# Fitting an antibody to a charged helical surface

The target, a coiled coil domain-containing protein from Photobacterium, presents helices crowded with lysine, arginine, glutamate and aspartate, with only scattered hydrophobic side chains. A binder has to cover this surface while compensating for the water it strips from those charges, and acids and bases lie so close together that a group suited to one can be repelled by its neighbour.

Target sequence: MREYEMDRKAFVEKLSAQMKEINAEIDKLEAKAQHSSAELKEKYRDEIQQLKTRKAEADKKLEEVKHASEAAWGELRQGAEEAFDSMKKAFRAARDKYK

Starting antibody Fv: VH: QVQLVQSGAEVKKPGASVKVSCKAFGYTFTDFEIHWVRQAPGQGLEWVGWIDPEDGDTNYAQKFQGRVTMTRDTSISTAYMELSRLRSDDTAVYYCARLLQFSDGLGIWGQGTMVTVSS VL: DIQMTQSPSSVSASVGDRVTIACRASESLVFGVNWYQQRPGKAPQLLIYASSFLQSGVPSRFSGSGSGTDFTLTINSLQPEDFATYYCQQDDSLPWTFGGGTKLEIK

A model of the two together, with the target as the first chain:
């Protein structure tokens, strides 16, 4: 089994691309919320806010990796990946609820 | 290194159950989901479900809901998949797999366990 | 469920050829697709994740591209060891689903 190896530049590029896609999808969810009943707007607000919170946490972790030294970034990598996983799960939950 | 090792081949009769094990080596078992994927002879890959070894949470494809149970024993870094009320069309190789990194595709696969269901 | 449609189902090509395998998702994907290679009698092996990122140790002749619903795997300068079946897979939504596979035969 080969171990996973990726330099910091590639790691940051991957996570940045994923963040860009999530931002675009949040915009789509907010647009759907504007055209929903008052009851659904309340549910959209909660789910979108949870997603935005997880996104902010993931973005903070990505910034920490960007600014870390080459020697130190590996220690931050797992935390950034976990935050992105949490954000992706929150997005899937929100999207499934409003299909 | 990072490795998943599965239990040996099984031959079962229709109506029986099978329990396949998947032992993890070389990493912290509770950090990564374990996915189960099967492949009938000459056919493609079919996702069965996953388990989070940290808390035991699971998600099963609807096709298997009610017949599959995924468990784990964190003390021996081992995941299990049990499939009950076996039918001949459950004949397949069953793989356990782990993500490469968090949410990056299934980068680490067990060797597969052939389960044959025949009368 | 998101359905993944691969084409072609099989292809026969010569060493040195360029081969392109297509994968279409029934819904737009946010996280892209993963590509797997499976040699006969072996477990699948991840080649590409998130549409275009090569797993460590995968030769640079492999590349992936695409977004939304349309994705491709390209093998530049086909080698004898590339004889295998290739699968795309989405991890946007549960259940995770795979394409039907593309069997690559080397002349």

All structures here are computed models, and the binding outcomes are predictions drawn from them rather than measurements. Residues are numbered sequentially along each chain, not by an antibody convention.

At the start, CDR-H3 lies against target Glu81, Glu82 and Asp85, while CDR-L1 covers target Ile22 and Phe91. CDR-L2 rests on target Lys14, and CDR-L3 meets target Arg92 and Arg95. Heavy-chain Glu33 and Asp104 form salt bridges with target Lys89 and Lys14, respectively. Each variant is made from, and compared with, the best design so far, the current lead.

## Light-chain S52K

Light-chain Ser52, in CDR-L2, has no lasting contact with the target. Lysine here is predicted to be tolerated, with no real gain. It finds no steady partner either, which probably explains the indifference, and the starting design remains the current lead.

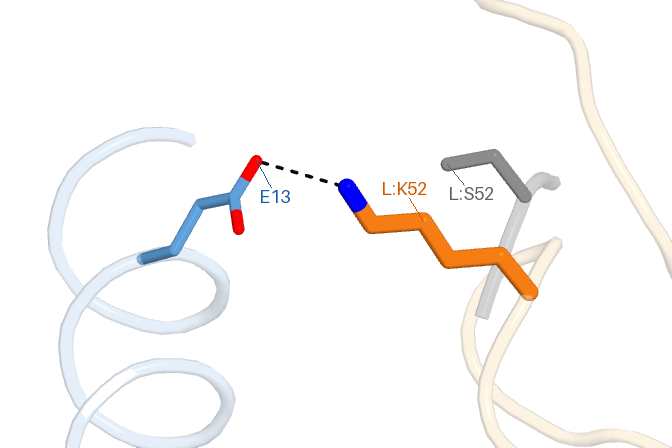
Light-chain S52K near target Glu13, with the old side chain in gray, the new one in orange and the target in blue. Each close-up shows one of several predicted models, with close polar atoms joined by dashes; only those that persist from model to model count as bonds in the text.

## Heavy-chain L100D and Q101Y, light-chain D91L

In CDR-H3, Leu100 has no steady target contact and Gln101 rests on target Glu81. Light-chain Asp91 makes a backbone hydrogen bond to target Arg92.

The modelled interface deteriorates, and the swaps are dropped. The antibody no longer settles into a reliable position, so new contacts cannot be read. Adding an acid near an acidic patch and removing one near a basic patch could both contribute.

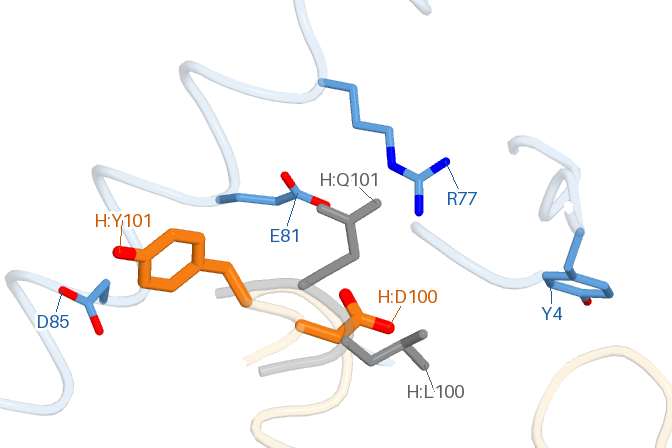
Heavy-chain Q101Y and L100D with target Tyr4, Arg77, Glu81 and Asp85.

## Heavy-chain E33D and Q101M, light-chain Y49W

Heavy-chain Glu33, in CDR-H1, pairs with target Lys89 but sits near the like-charged target Asp85. Heavy-chain Gln101 touches target Glu81, and light-chain framework Tyr49 lies against target Met6 and Lys14.

This set is expected to hurt badly and is not kept. No dependable binding geometry emerges. The shorter acid may fall short of its partner, or tryptophan may crowd the interface, but the effects cannot be separated.

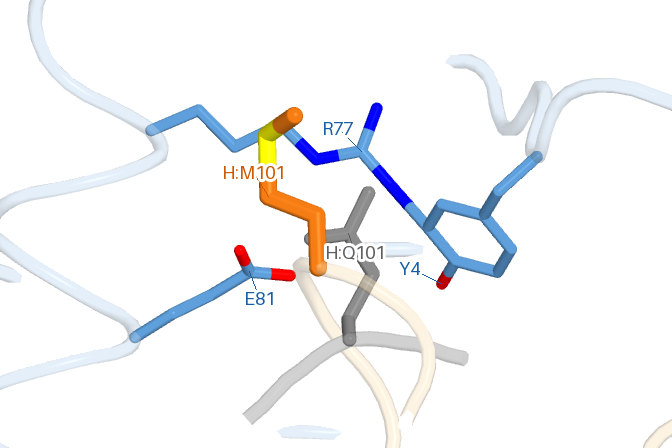
Heavy-chain Q101M, overlaid on the earlier design's pose, with target Tyr4, Arg77 and Glu81.

## Heavy-chain F102S, light-chain V30P and S52K

Heavy-chain Phe102 lies across target Glu81, Glu82 and Asp85. Light-chain Val30, in CDR-L1, touches target Glu21, Glu25 and Phe91, while light-chain Ser52 is unengaged.

The modelled interface improves, and this variant becomes the current lead. The antibody shifts: heavy-chain Ser102 hydrogen-bonds to the backbone of target Glu81, light-chain Pro30 sits against target Glu25 and Phe91, and light-chain Lys52 stays free. Heavy-chain Ser103 gives up its hydrogen bond to target Asp85 and its packing against target Lys88.

A small hydroxyl plausibly suits the acidic patch better than a phenyl ring, and proline may stiffen CDR-L1, although this variant cannot apportion the credit.

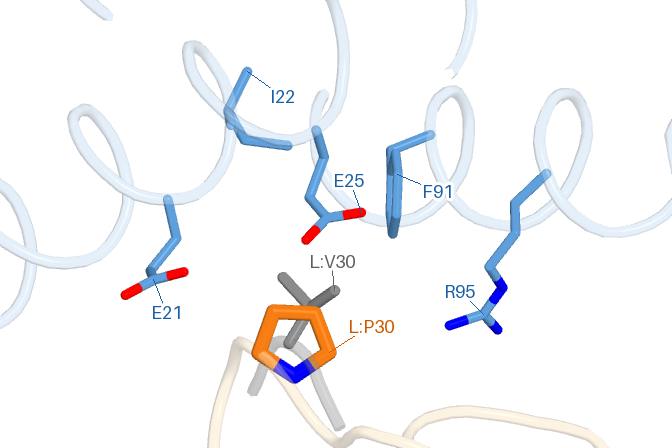
Light-chain V30P with target Glu21, Ile22, Glu25, Phe91 and Arg95.

## Heavy-chain S103T, light-chain Y49F and F53I

Heavy-chain Ser103 now leans on target Asp85, and light-chain Tyr49 and Phe53 both touch target Lys14. Together the swaps are predicted to be damaging, so the current lead stands.

In a shifted complex, heavy-chain Thr103 hydrogen-bonds to target Lys14. Both new light-chain residues still touch that lysine, and Phe49 also reaches target Met6. Light-chain Asp92, however, loses its backbone hydrogen bond to target Arg95, so the repositioning may cost more than the local gains repay.

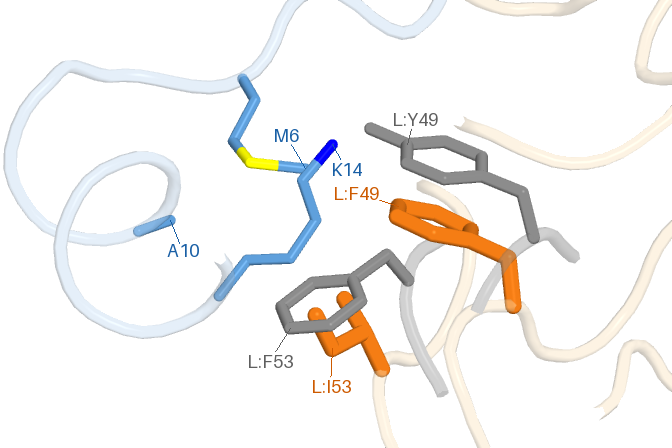
Light-chain F53I and Y49F with target Met6, Ala10 and Lys14.

## Heavy-chain E33M and S102G, light-chain F31V

Heavy-chain Glu33 pairs with target Lys89, and heavy-chain Ser102 bonds to the backbone of target Glu81. Light-chain Phe31 nestles among target Gln18, Ile22, Lys88 and Phe91.

The modelled interface deteriorates sharply, and the variant is discarded. Its placement is too uncertain to interpret, but removing a charge, a hydroxyl and an aromatic ring probably weakens several parts of the site at once.

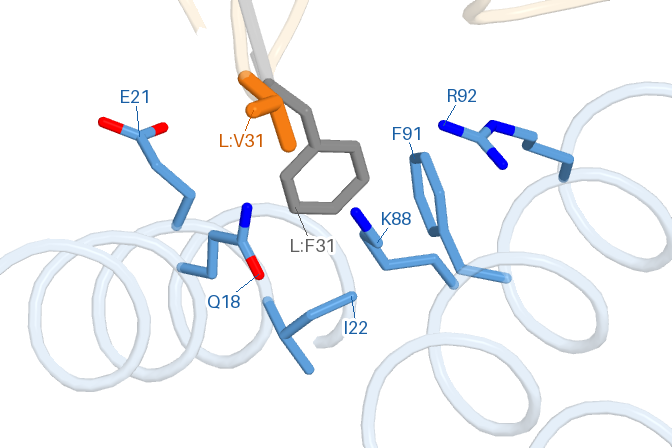
Light-chain F31V, overlaid on the earlier design's pose, with target Gln18, Glu21, Ile22, Lys88, Phe91 and Arg92.

## Light-chain F53I

Light-chain Phe53, which lies against target Lys14, is now changed alone. The swap is expected to hurt and is left behind. Isoleucine keeps the contact, but the antibody moves and light-chain Tyr49 comes away from the same lysine. A flat ring may support the lysine's hydrocarbon stem better than a branched side chain does.

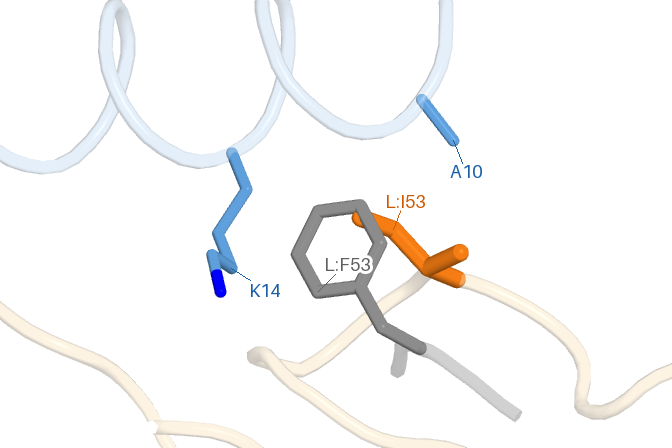
Light-chain F53I with target Ala10 and Lys14.

## Heavy-chain S102Y, light-chain P30K and D91Y

Heavy-chain Ser102 bonds to the backbone of target Glu81, light-chain Pro30 covers target Glu25 and Phe91, and light-chain Asp91 has its backbone bond to target Arg92.

The combination is predicted to be severely damaging and is rejected. With no well-defined complex to inspect, I can only suspect that larger side chains in three contacting loops prevent a close approach.

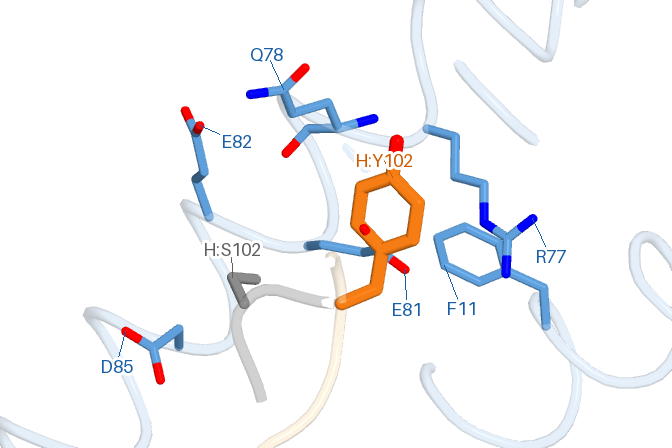
Heavy-chain S102Y, overlaid on the earlier design's pose, with target Phe11, Arg77, Gln78, Glu81, Glu82 and Asp85.

## Light-chain F53N

Here the ring of light-chain Phe53, resting on target Lys14, gives way to a small amide. The modelled interface deteriorates, and phenylalanine stays.

Asparagine touches target Met6 and Lys14, and light-chain Pro30 gains target Glu21, but the backbone bond between light-chain Asp92 and target Arg95 disappears. Since both an aliphatic and a polar replacement fall short, the ring's size and shape seem to matter.

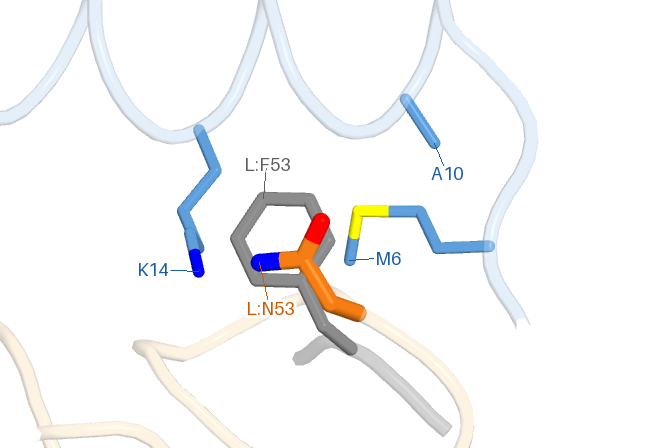
Light-chain F53N with target Met6, Ala10 and Lys14.

## Heavy-chain S102T, light-chain Y49N and F53L

This variant adds a methyl group to heavy-chain Ser102, beside target Glu81, and replaces light-chain Tyr49 and Phe53, the rings against target Lys14. These swaps are expected to hurt, and none is retained. The model gives no trustworthy arrangement, though the result fits a preference for aromatic cover over that lysine.

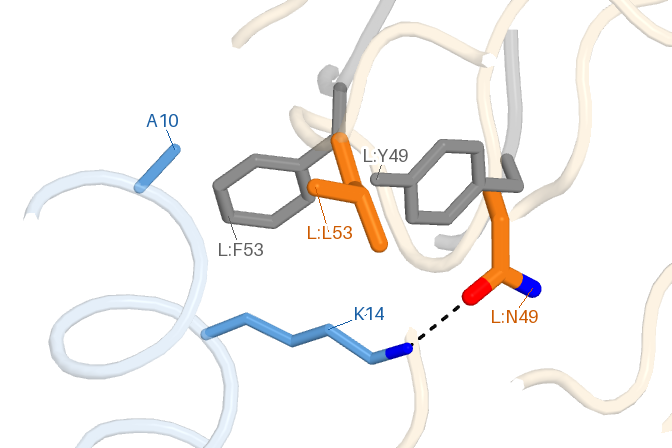
Light-chain F53L and Y49N with target Ala10 and Lys14.

## Light-chain W96E

Light-chain Trp96, in CDR-L3, makes no persistent contact with the target. Glutamate is predicted to be strongly advantageous, and the variant takes over as the current lead.

The new side chain only grazes target Arg92. Elsewhere, light-chain Glu27 gains a salt bridge to target Arg95, and heavy-chain Leu100 and Ser102 settle against target Tyr4 and Asp85, respectively. Light-chain Tyr49 leaves target Lys14, and light-chain Asp92 loses its backbone bond to target Arg95.

The direct contact hardly explains so large a gain. Negative charge may complement this basic stretch, and removing the bulky indole may let neighbouring loops resettle.

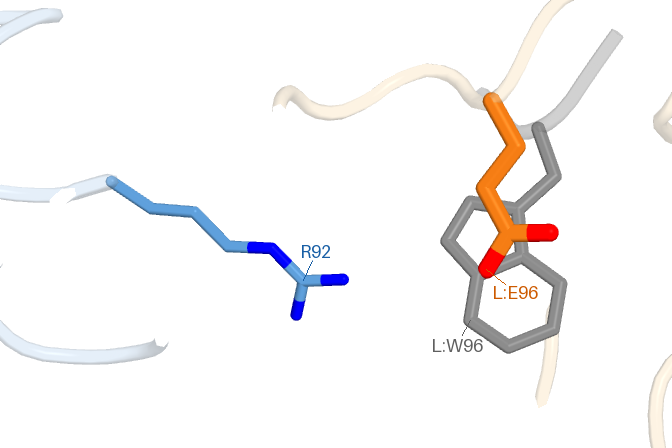
Light-chain W96E with target Arg92.

## Light-chain K52H

In the current lead, light-chain Lys52 lies against target Glu13 and forms a salt bridge with it. With histidine the modelled interface deteriorates, so lysine is kept.

Histidine makes no steady contact, and a salt bridge from light-chain Glu27 to target Lys99 also goes. Being shorter and mostly neutral, histidine probably cannot serve the target glutamate. The lysine made no difference in the starting design, so its value appears to depend on how the antibody sits.

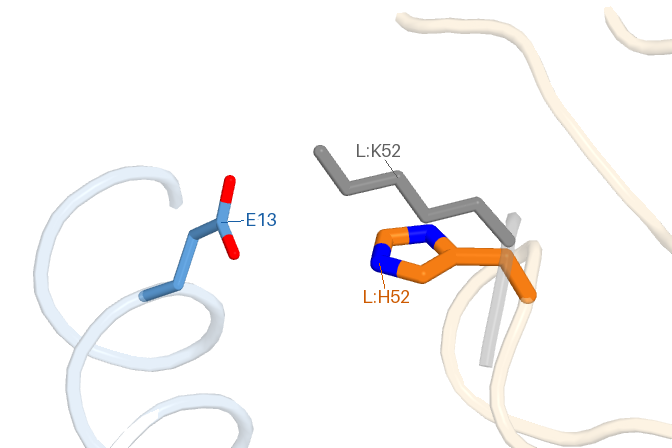
Light-chain K52H with target Glu13.

## Light-chain S56K

Light-chain Ser56, in CDR-L2, just brushes target Glu3. Lysine is predicted to be tolerated without benefit and is not adopted. It packs against that glutamate but forms no salt bridge, and such a contact on a terminal loop is probably worth little.

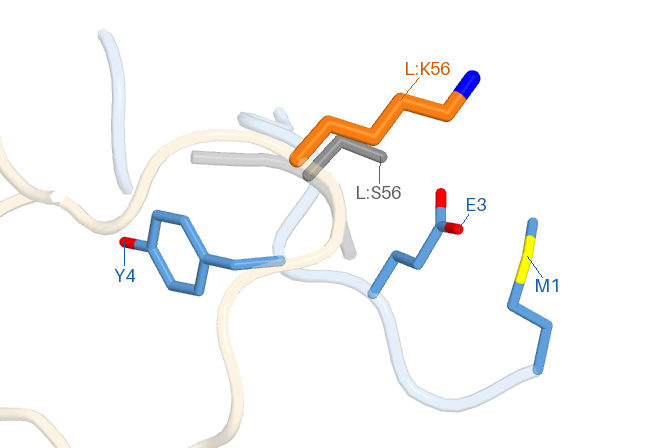
Light-chain S56K with target Met1, Glu3 and Tyr4.

## Light-chain D92S

Light-chain Asp92, originally paired with target Arg95, now makes only glancing contact with target Lys88, Phe91, Arg92 and Arg95. Serine is expected to help, and it joins the current lead.

The serine itself merely skims target Phe91 and Arg92. The gains are nearby: light-chain Glu96 forms a salt bridge with target Arg92, and light-chain Ser28 hydrogen-bonds to target Arg95. Removing an unpaired acid from an acidic loop may let better-placed groups engage the arginines.

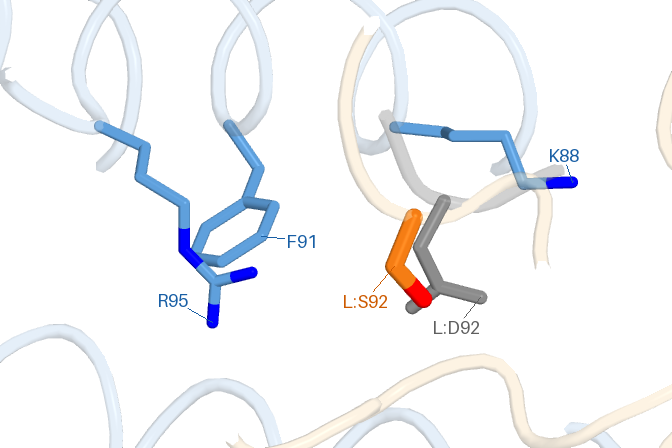
Light-chain D92S with target Lys88, Phe91 and Arg95.

## Light-chain P30N

Light-chain Pro30 now fits against target Glu21, Ile22, Glu25 and Phe91. Asparagine is predicted to be highly damaging, and proline stays.

The amide hydrogen-bonds to target Glu25 and Arg95, and heavy-chain Asp52 gains a salt bridge to target Lys89. But the antibody shifts, the swapped residue loses target Ile22, light-chain Ser28 loses its hydrogen bonds to target Glu25 and Lys28, and heavy-chain Ser103 leaves target Asp85. New polar bonds apparently cannot replace the nonpolar fit and loop shape that proline provides.

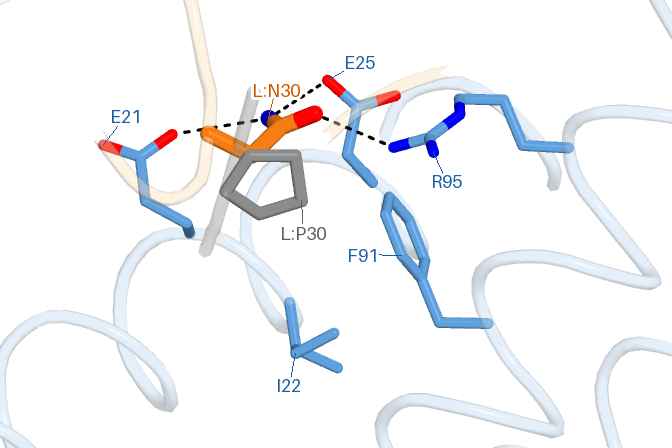
Light-chain P30N with target Glu21, Ile22, Glu25, Phe91 and Arg95.

## Heavy-chain S102F

Heavy-chain Ser102 bonds to the backbone of target Glu81 and touches target Asp85. Restoring the original phenylalanine is expected to hurt, so serine is retained.

The ring again spans target Glu81, Glu82 and Asp85, without the hydrogen bond. Light-chain Glu27, Ser28 and Phe31 also lose their respective interactions with target Arg95, Lys28 and Gln18. This reversal shows that serine contributes in its own right, probably by satisfying the backbone without screening carboxylates from water.

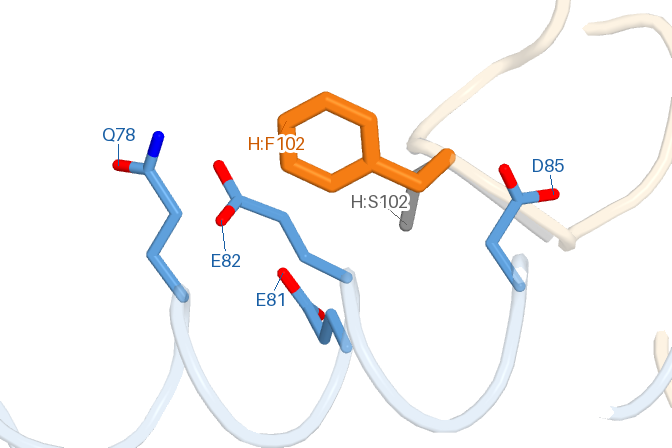
Heavy-chain S102F with target Gln78, Glu81, Glu82 and Asp85.

## Light-chain F53M, S56N and S92R

Light-chain Phe53 now covers target Met6, Ala10, Glu13 and Lys14. Light-chain Ser56 scarcely reaches target Arg2, and light-chain Ser92 skims target Phe91 and Arg92.

The modelled interface deteriorates greatly, and the variant is set aside. No convincing complex forms in the model. Losing the ring and placing arginine beside a basic patch are both plausible causes.

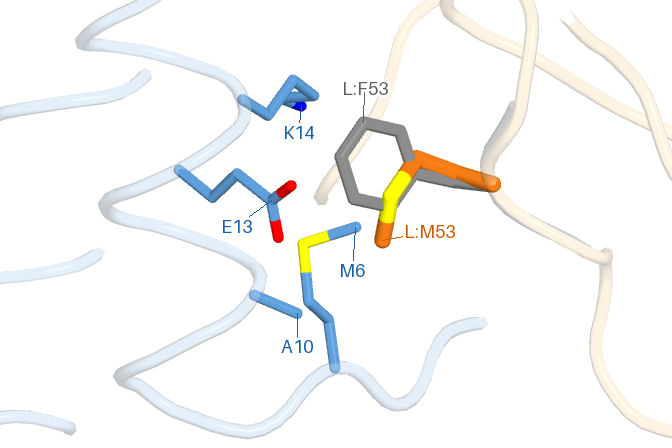
Light-chain F53M, overlaid on the earlier design's pose, with target Met6, Ala10, Glu13 and Lys14.

## The resulting design

The best design carries heavy-chain F102S and light-chain V30P, S52K, D92S and W96E. Its modelled interface is well defined, and it is predicted to bind far better than the starting antibody.

Final sequence: VH: QVQLVQSGAEVKKPGASVKVSCKAFGYTFTDFEIHWVRQAPGQGLEWVGWIDPEDGDTNYAQKFQGRVTMTRDTSISTAYMELSRLRSDDTAVYYCARLLQSSDGLGIWGQGTMVTVSS VL: DIQMTQSPSSVSASVGDRVTIACRASESLPFGVNWYQQRPGKAPQLLIYASKFLQSGVPSRFSGSGSGTDFTLTINSLQPEDFATYYCQQDSSLPETFGGGTKLEIK

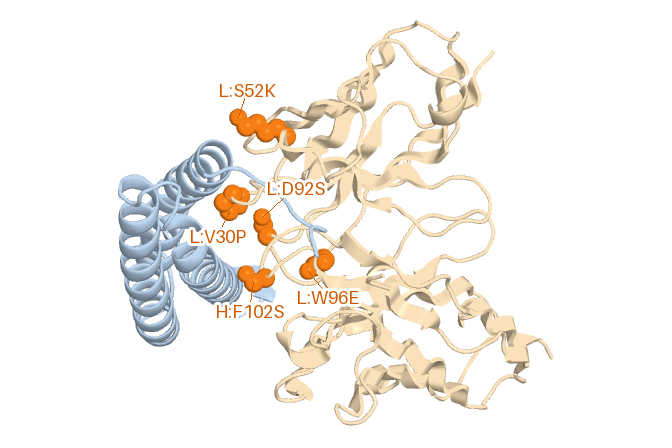
The whole final complex, with the target in pale blue, the binder in pale orange and side chains that differ from the start as orange spheres.

## What this target wants from a binder

The predictions favor rings on the few nonpolar surfaces: light-chain Pro30 and Phe31 over target Ile22 and Phe91, and light-chain Phe53 across target Met6, Ala10 and Lys14. Single swaps support light-chain Pro30 and Phe53, whereas light-chain Phe31 is changed only in combination. Against the acidic patch around target Glu81, they favor a small hydrogen-bonding side chain, heavy-chain Ser102.

Around this packing, they favor charges with a reachable partner. Light-chain Glu96 pairs with target Arg92 and light-chain Lys52 with target Glu13, and single swaps support both choices. The final model also pairs light-chain Glu27 with target Arg95 and Lys97, light-chain Asp91 with target Lys88, heavy-chain Glu33 with target Lys89, heavy-chain Arg98 with target Glu3, and heavy-chain Asp104 with target Lys14, though none of these is tested alone.

The models argue against a phenyl ring on the acidic patch, an unpaired acid at light-chain position 92, and smaller replacements for light-chain Phe53. They also disfavor trading the close fit of light-chain Pro30 for an amide, even one that makes new hydrogen bonds.